A methionine at the very start of the target chain sits at one edge of this binding site, next to a surface of helices and loops that mixes small hydrophobic side chains with polar and acidic ones. The target is a bacterial lumazine-binding protein, or possibly one domain of it, and the binder is a nanobody. All structures and binding changes here are computational predictions, not observations.

Target sequence: MTEREQVLAVVQGYFDALYNGSVEGFRAIFHPQAQLFTAEGGNEAALDFESYMQRVAGRVAPASRNDQRFDEVVSATIASPTTAHVRVKDALAPNHFVDELLLVKFADGWKIVCKAYAYNNAARAG

Starting nanobody: QVQLVETGGGLVQAGGSLRLSCAASGSVSSILVMGWFRQAPGKEREFVATIFWLFGSTYYADSVKGRFTISRDNGKNMVYLQMHSLKPEDTAIYYCAALLTAGATSTSSNSYWGQGTQVTVSS

Residues are numbered sequentially along each chain, without an antibody numbering scheme. Every mutation is in the binder, whose three variable loops are CDR1, CDR2 and CDR3. Each round is compared with the reference, the best design so far.

## Round 1: position 55

Phe55 in CDR2 packs against target Asn20 and Ser22. Does phenylalanine 55 to histidine make a better binder than the reference?

Result: No, a poorer one is predicted. His55 keeps those neighbours, adds target Asp16 and hydrogen-bonds to Ser22, while binder Leu32 loses target Val10 amid other shifts. The smaller, more polar ring may pack less effectively.

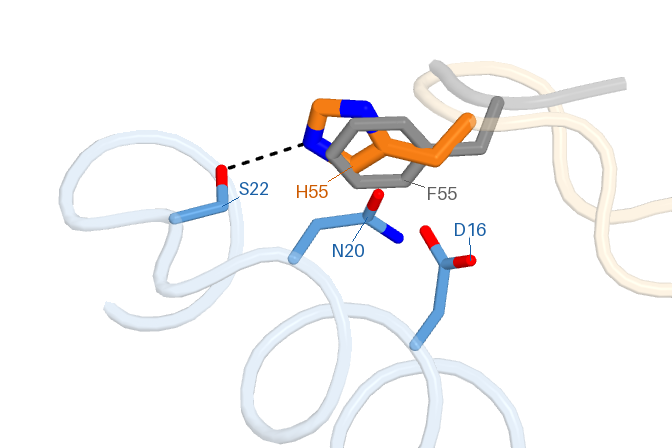
Phenylalanine 55 (old side chain, gray) to histidine (new, orange), with target Asp16, Asn20 and Ser22 (blue). Only one of the repeated predictions is pictured each time, with dashes for its possible hydrogen bonds; the description keeps to bonds found in a majority of the models.

## Round 2: position 100

Leu100 in CDR3 only grazes target Asp108. Is there any binding penalty from leucine 100 to proline?

Result: Yes, a large predicted penalty, and the binder cannot be placed reliably. So little contact is at stake that proline more likely acts by distorting the loop's backbone.

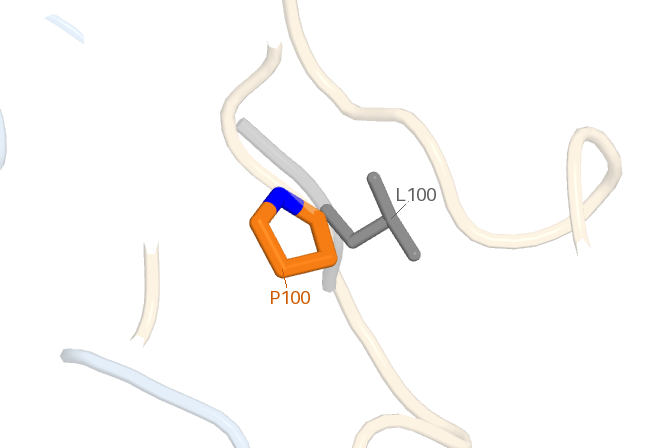
Leucine 100 to proline, with no target residue near enough to draw.

## Round 3: position 110

Asn110 in CDR3 rests against target Asp108. Is asparagine 110 to serine likely to strengthen binding?

Result: No, it is predicted to weaken it. Ser110 only brushes target Gln6, Lys105, Asp108 and Gly109, although binder Thr101 gains a hydrogen bond to the backbone of target Ala28. Serine is probably too short to pack firmly here.

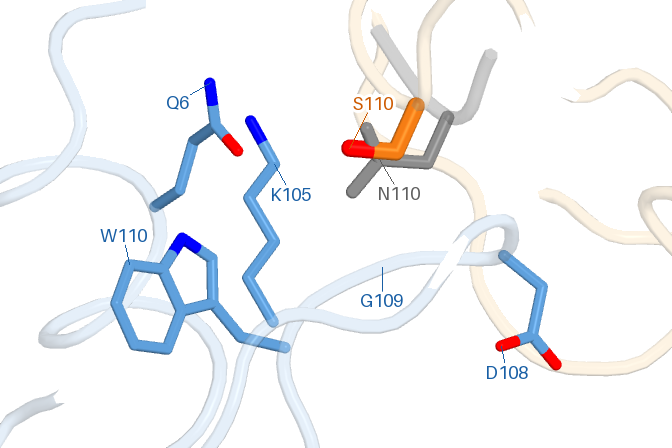
Asparagine 110 to serine, near target Gln6, Lys105, Asp108 and Gly109.

## Round 4: position 32

Leu32 in CDR1 packs against target Val10 and Ile29. Is leucine 32 to isoleucine a gain-of-affinity mutation?

Result: No, predicted affinity falls sharply, and no dependable complex emerges. Isoleucine is just as large but branches nearer the backbone, suggesting that shape matters at this hydrophobic patch.

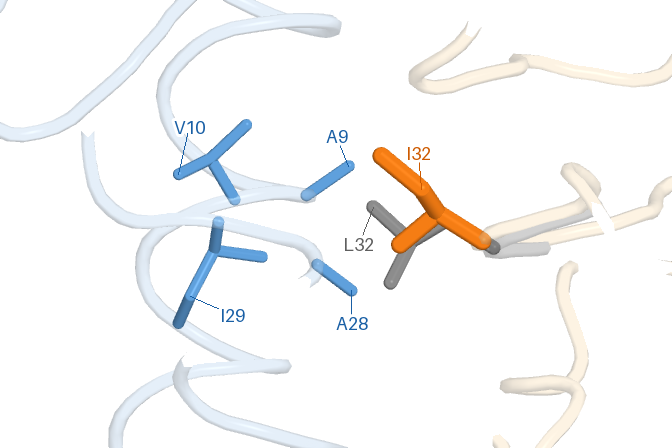
Leucine 32 to isoleucine, with target Ala9, Val10, Ala28 and Ile29.

## Round 5: positions 100, 101 and 111

In CDR3, Leu100 grazes target Asp108, Thr101 packs against target Ala28, and Ser111 brushes target Met1 and Gln6. Do leucine 100 to aspartate, threonine 101 to leucine and serine 111 to aspartate leave binding increased, decreased or unchanged?

Result: Greatly decreased in the prediction, with the binder's placement uncertain. Added negative charge near target Asp108 could be repulsive, but no single mutation can be blamed.

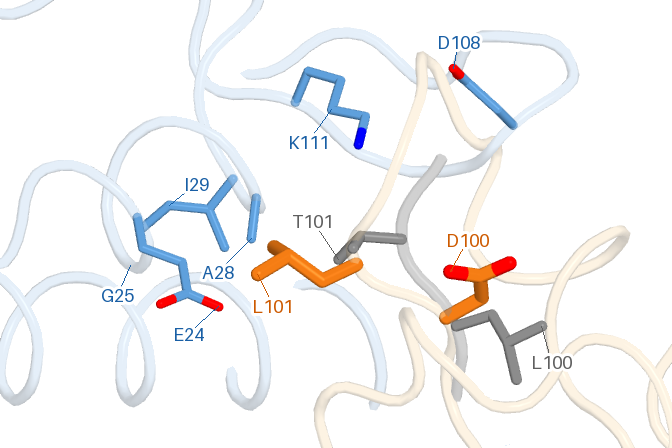
Threonine 101 to leucine and leucine 100 to aspartate, near target Ala28, Asp108 and Lys111.

## Round 6: position 108

The binder's Ser108, in CDR3, has no lasting contact with the target. How does serine 108 to glycine affect affinity?

Result: Predicted affinity increases, and this design becomes the reference. Gly108 makes no steady contact either, so contacts do not explain the gain. Glycine may let the loop bend more comfortably.

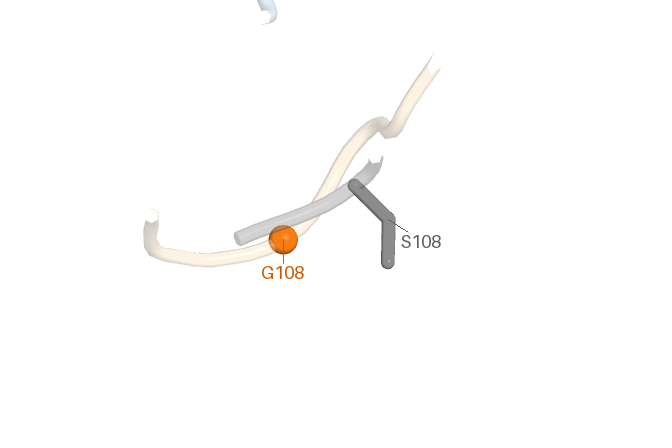
Serine 108 to glycine, with no target residue within drawing range.

## Round 7: positions 55, 97 and 99

Phe55 lies against target Asn20 and Ser22. In CDR3, Ala97 skims target Met1, and Leu99 packs against target Met1 and Gln6. Do phenylalanine 55 to tryptophan, alanine 97 to valine and leucine 99 to methionine make a better binder?

Result: No, a far poorer one is predicted, with no reliable binding arrangement. Extra bulk or altered shape may spoil the fit at any of these positions.

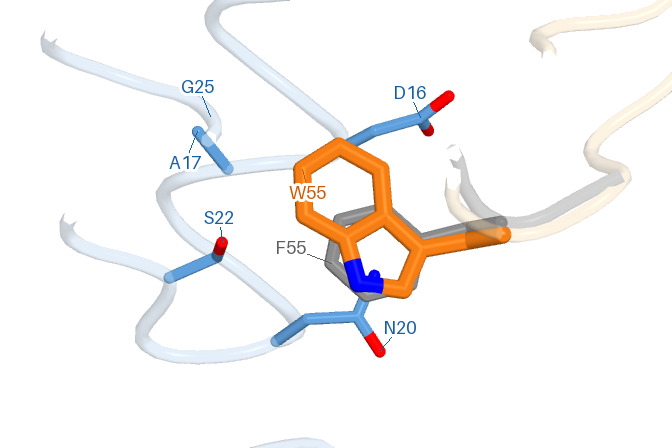
Phenylalanine 55 to tryptophan, near target Asp16, Asn20 and Ser22.

## Round 8: positions 99, 101 and 106

Leu99 packs against target Met1 and Gln6. Thr101 meets target Ala28 and forms a backbone hydrogen bond with target Lys111, while Ser106 grazes target Ala107. Is there any penalty from leucine 99 to phenylalanine, threonine 101 to leucine and serine 106 to asparagine?

Result: Yes, a heavy computed penalty, and the complex is poorly defined. A ring at 99 might crowd target Met1, but Leu101, shared with round 5, is also a suspect.

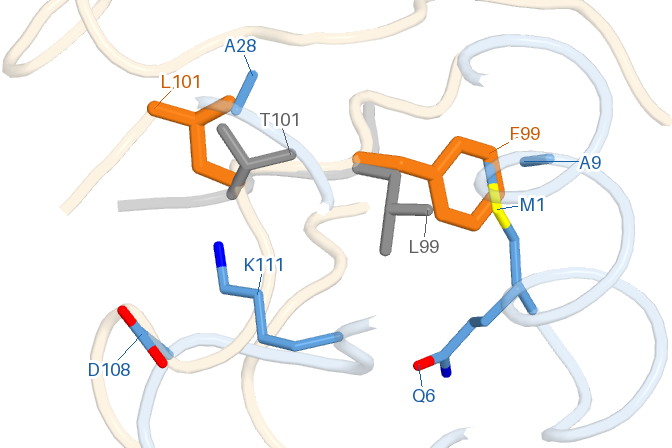
Threonine 101 to leucine and leucine 99 to phenylalanine, with target Met1, Gln6, Ala28 and Lys111.

## Round 9: positions 54, 110 and 111

Leu54 in CDR2 packs against target Glu24, Asn110 against target Asp108, and Ser111 against target Met1. Are leucine 54 to histidine, asparagine 110 to histidine and serine 111 to glutamate likely to strengthen binding?

Result: No, they are expected to weaken it greatly, and the binder finds no convincing position. An acid at 111 again accompanies a loss, though the histidines could equally be responsible.

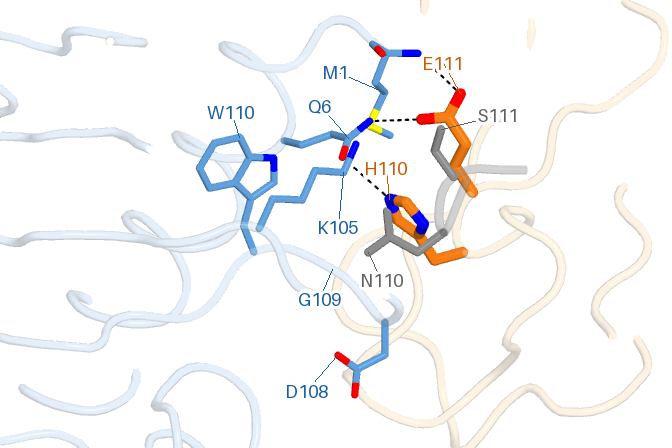
Asparagine 110 to histidine and serine 111 to glutamate, near target Met1, Gln6 and Asp108.

## Round 10: position 52

Phe52 in CDR2 lies against Ala9, Gln12 and Gly13 on a target helix. Is phenylalanine 52 to methionine a gain-of-affinity mutation?

Result: Yes, predicted affinity improves, and Met52 joins the reference. It packs only against target Gln12, so added contact is not the explanation. A flexible chain may settle against the helix more easily than a rigid ring.

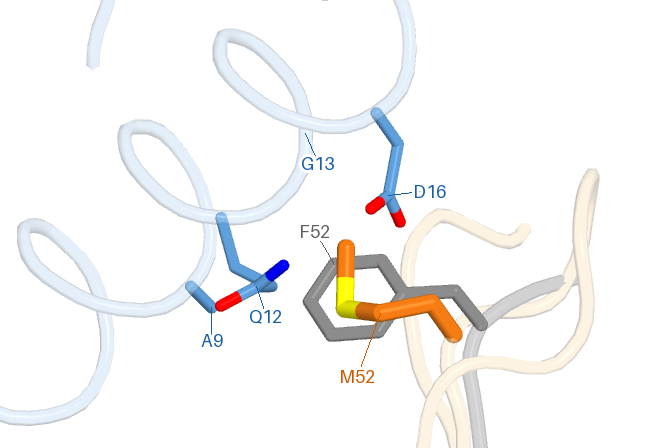
Phenylalanine 52 to methionine, with target Ala9, Gln12, Gly13 and Asp16.

## Round 11: position 59

Tyr59 in CDR2 packs against target Gln12 and hydrogen-bonds to it. Does tyrosine 59 to phenylalanine leave binding increased, decreased or unchanged?

Result: Essentially unchanged in the prediction, so the reference keeps tyrosine. Phe59 retains the packing without the hydrogen bond, which suggests that this bond adds little.

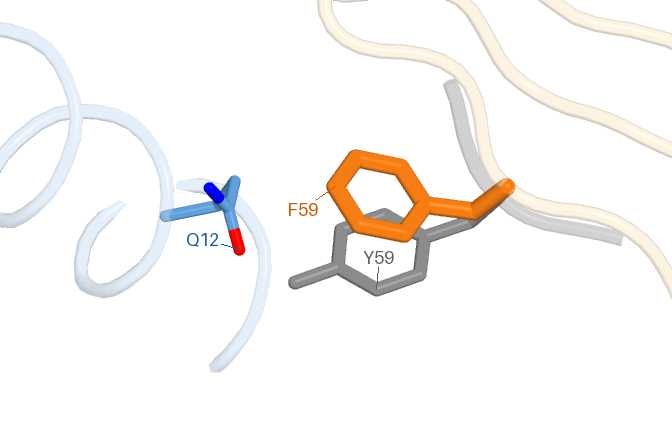
Tyrosine 59 to phenylalanine, beside target Gln12.

## Round 12: position 57

Ser57 in CDR2 hydrogen-bonds to target Asp16. How does serine 57 to tyrosine affect affinity?

Result: There is no discernible predicted effect, and serine stays. Tyr57 packs against target Asp16 and hydrogen-bonds to target Asn20, while binder Ala104 gains contact with target Asp108. The new interactions apparently just offset the lost bond.

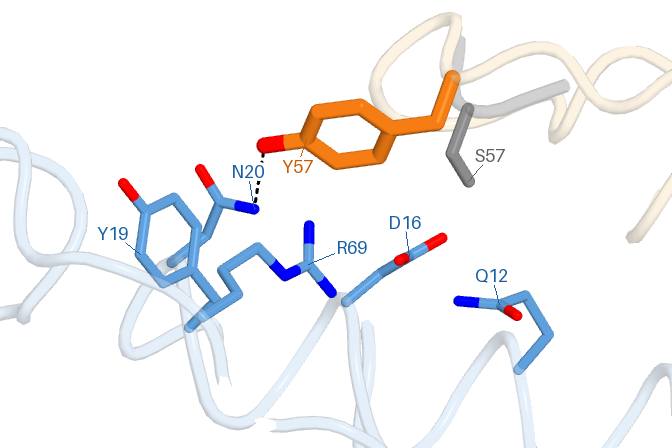
Serine 57 to tyrosine, near target Asp16, Tyr19 and Asn20.

## Round 13: position 57

The reference still has Ser57 bonded to target Asp16. Does serine 57 to phenylalanine make a better binder?

Result: No, a much poorer one is predicted. Phe57 packs against target Asp16 and Tyr19. Binder Phe55 loses contact with Asp16, and new hydrogen bonds from binder Tyr59 and Ser111 do not compensate. Phenylalanine lacks the hydroxyl that serine and tyrosine share, so this polar spot probably needs a hydrogen-bonding group.

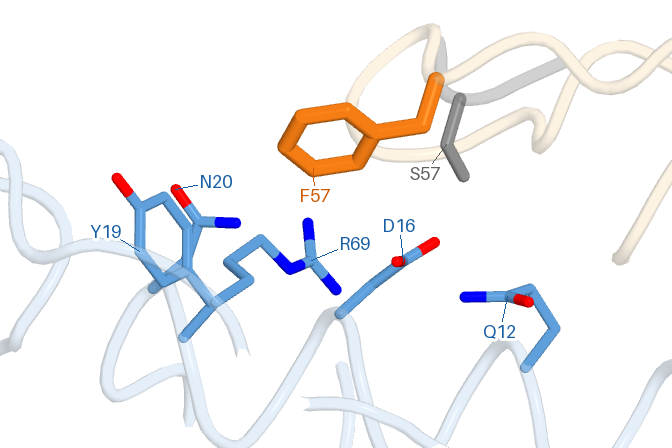
Serine 57 to phenylalanine, near target Asp16, Tyr19 and Asn20.

## Round 14: positions 59, 99 and 101

Tyr59 packs and hydrogen-bonds with target Gln12, Leu99 meets target Met1 and Gln6, and Thr101 now bonds to the backbone of target Ala28. Is there any penalty from tyrosine 59 to histidine, leucine 99 to tryptophan and threonine 101 to arginine?

Result: Yes, a severe predicted penalty, leaving the binding arrangement unresolved. Tryptophan may be too bulky, or arginine unwelcome near target Lys111, but the effects cannot be separated.

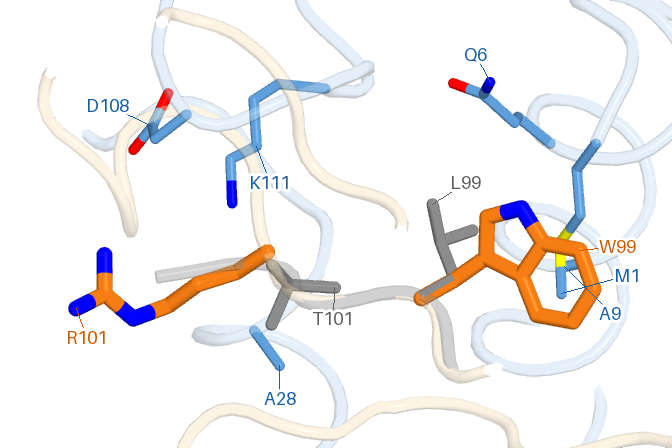
Threonine 101 to arginine and leucine 99 to tryptophan, with target Met1, Gln6, Ala28 and Lys111.

## Round 15: positions 59, 101 and 104

Tyr59 engages target Gln12, Thr101 bonds to the backbone of target Ala28, and Ala104 in CDR3 has no steady partner. Are tyrosine 59 to leucine, threonine 101 to tyrosine and alanine 104 to glycine likely to strengthen binding?

Result: Yes, the prediction improves, and all three enter the reference. Leu59 has no lasting target contact, Tyr101 packs against target Ala28 with a backbone hydrogen bond to target Lys111, and Gly104 brushes target Ala107 and Asp108. Ring packing and loop flexibility may both help, but the credit belongs to the set.

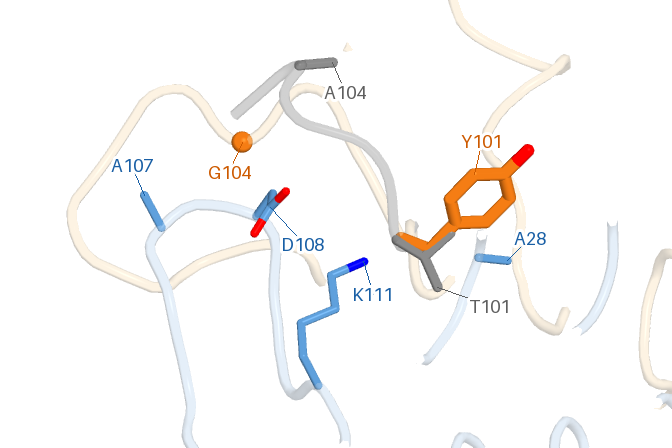
Threonine 101 to tyrosine and alanine 104 to glycine, near target Ala28, Ala107, Asp108 and Lys111.

## Round 16: positions 33, 57 and 111

Val33 in CDR1 skims target Met1 and Ala9. Ser57 packs against target Gln12 and bonds to target Asp16, while Ser111 hydrogen-bonds to target Gln6. Do valine 33 to tryptophan, serine 57 to tyrosine and serine 111 to methionine bring a gain of affinity?

Result: No, computed affinity drops steeply, with no trustworthy placement. Tyr57 was tolerated on an earlier reference, so crowding at 33 or 111 seems the likelier cause.

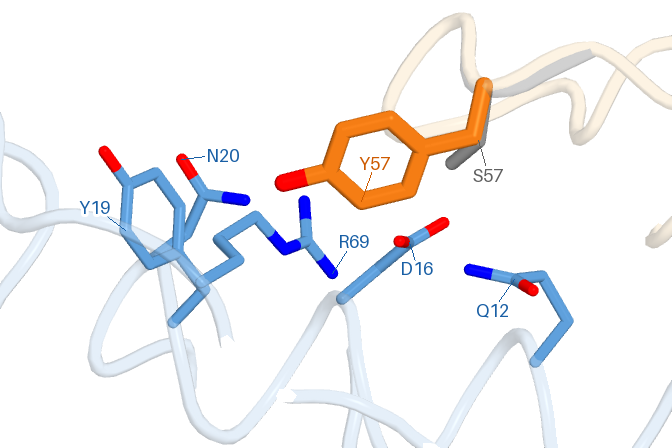
Serine 57 to tyrosine, with target Gln12, Asp16, Tyr19 and Asn20.

## Round 17: position 55

Phe55 now packs against target Asp16, Asn20 and Ser22. Does phenylalanine 55 to tyrosine leave binding increased, decreased or unchanged?

Result: About unchanged in the prediction, so phenylalanine stays. Tyr55 keeps the packing and hydrogen-bonds to target Ser22. Histidine formed that bond too yet fared worse, suggesting that the six-membered ring matters more.

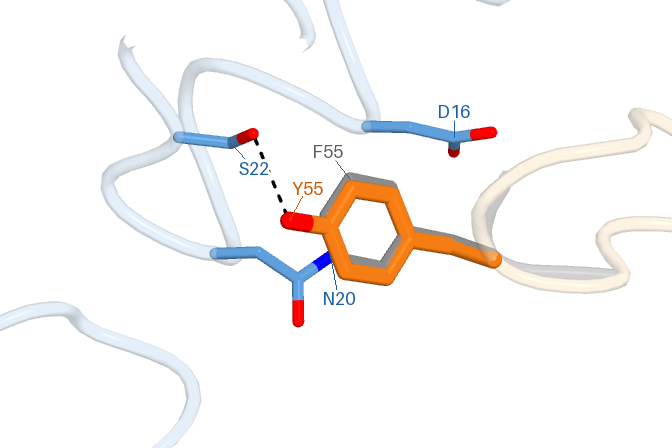
Phenylalanine 55 to tyrosine, beside target Asp16, Asn20 and Ser22.

## Round 18: positions 32, 52 and 54

Leu32 packs against target Ala9 and Val10, Met52 against target Gln12, and Leu54 against target Glu24. How do leucine 32 to isoleucine, methionine 52 to leucine and leucine 54 to isoleucine affect affinity?

Result: Predicted affinity decreases greatly, and the complex cannot be modelled with confidence. Ile32 alone caused a large loss in round 4 and may suffice here, leaving the other mutations unjudged.

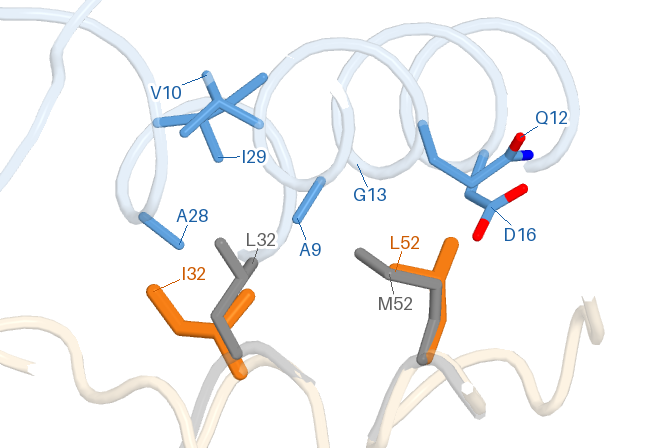
Methionine 52 to leucine and leucine 32 to isoleucine, near target Ala9, Val10, Gln12 and Ile29.

## The final design

The best design is the reference from round 15. It carries phenylalanine 52 to methionine, tyrosine 59 to leucine, threonine 101 to tyrosine, alanine 104 to glycine and serine 108 to glycine. It is predicted to bind far better than the start, with a confidently modelled interface.

Final nanobody: QVQLVETGGGLVQAGGSLRLSCAASGSVSSILVMGWFRQAPGKEREFVATIMWLFGSTLYADSVKGRFTISRDNGKNMVYLQMHSLKPEDTAIYYCAALLYAGGTSTGSNSYWGQGTQVTVSS

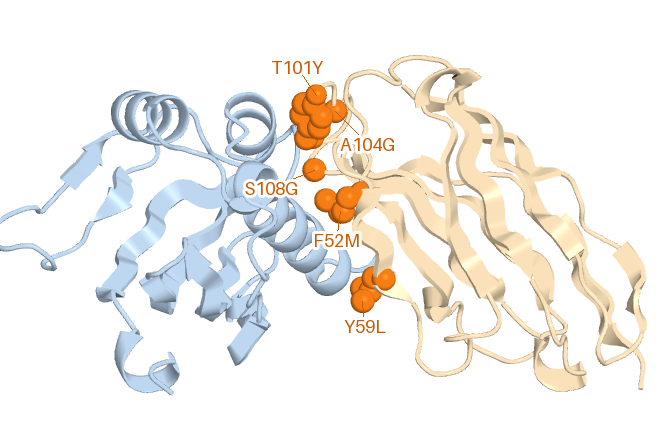
The final complex, with the target pale blue, the binder pale orange and the mutated side chains as orange spheres.

Along the target's helices, the predictions favor leucine at binder position 32 against Ala9 and Val10, flexible methionine at 52 against Gln12, phenylalanine or tyrosine at 55 over Asn20 and Ser22, and a hydroxyl at 57 near Asp16. Binder Leu54 covers target Glu24, while position 59 need not hydrogen-bond.

Target Met1 is covered by binder Leu99 and the framework's Phe37 and Trp113, with binder Ser111 bonding to target Gln6. Leu54, Leu99 and Ser111 were only changed in combinations, all unfavorable, so keeping them is prudent rather than proven. The predictions also favor asparagine at binder position 110 against target Asp108, glycine at binder position 108, and binder Tyr101 on target Ala28 together with Leu59 and Gly104.

They argue against isoleucine at binder position 32, histidine at 55, phenylalanine at 57, proline at 100 and serine at 110, and more tentatively against added bulk or negative charge near target Met1.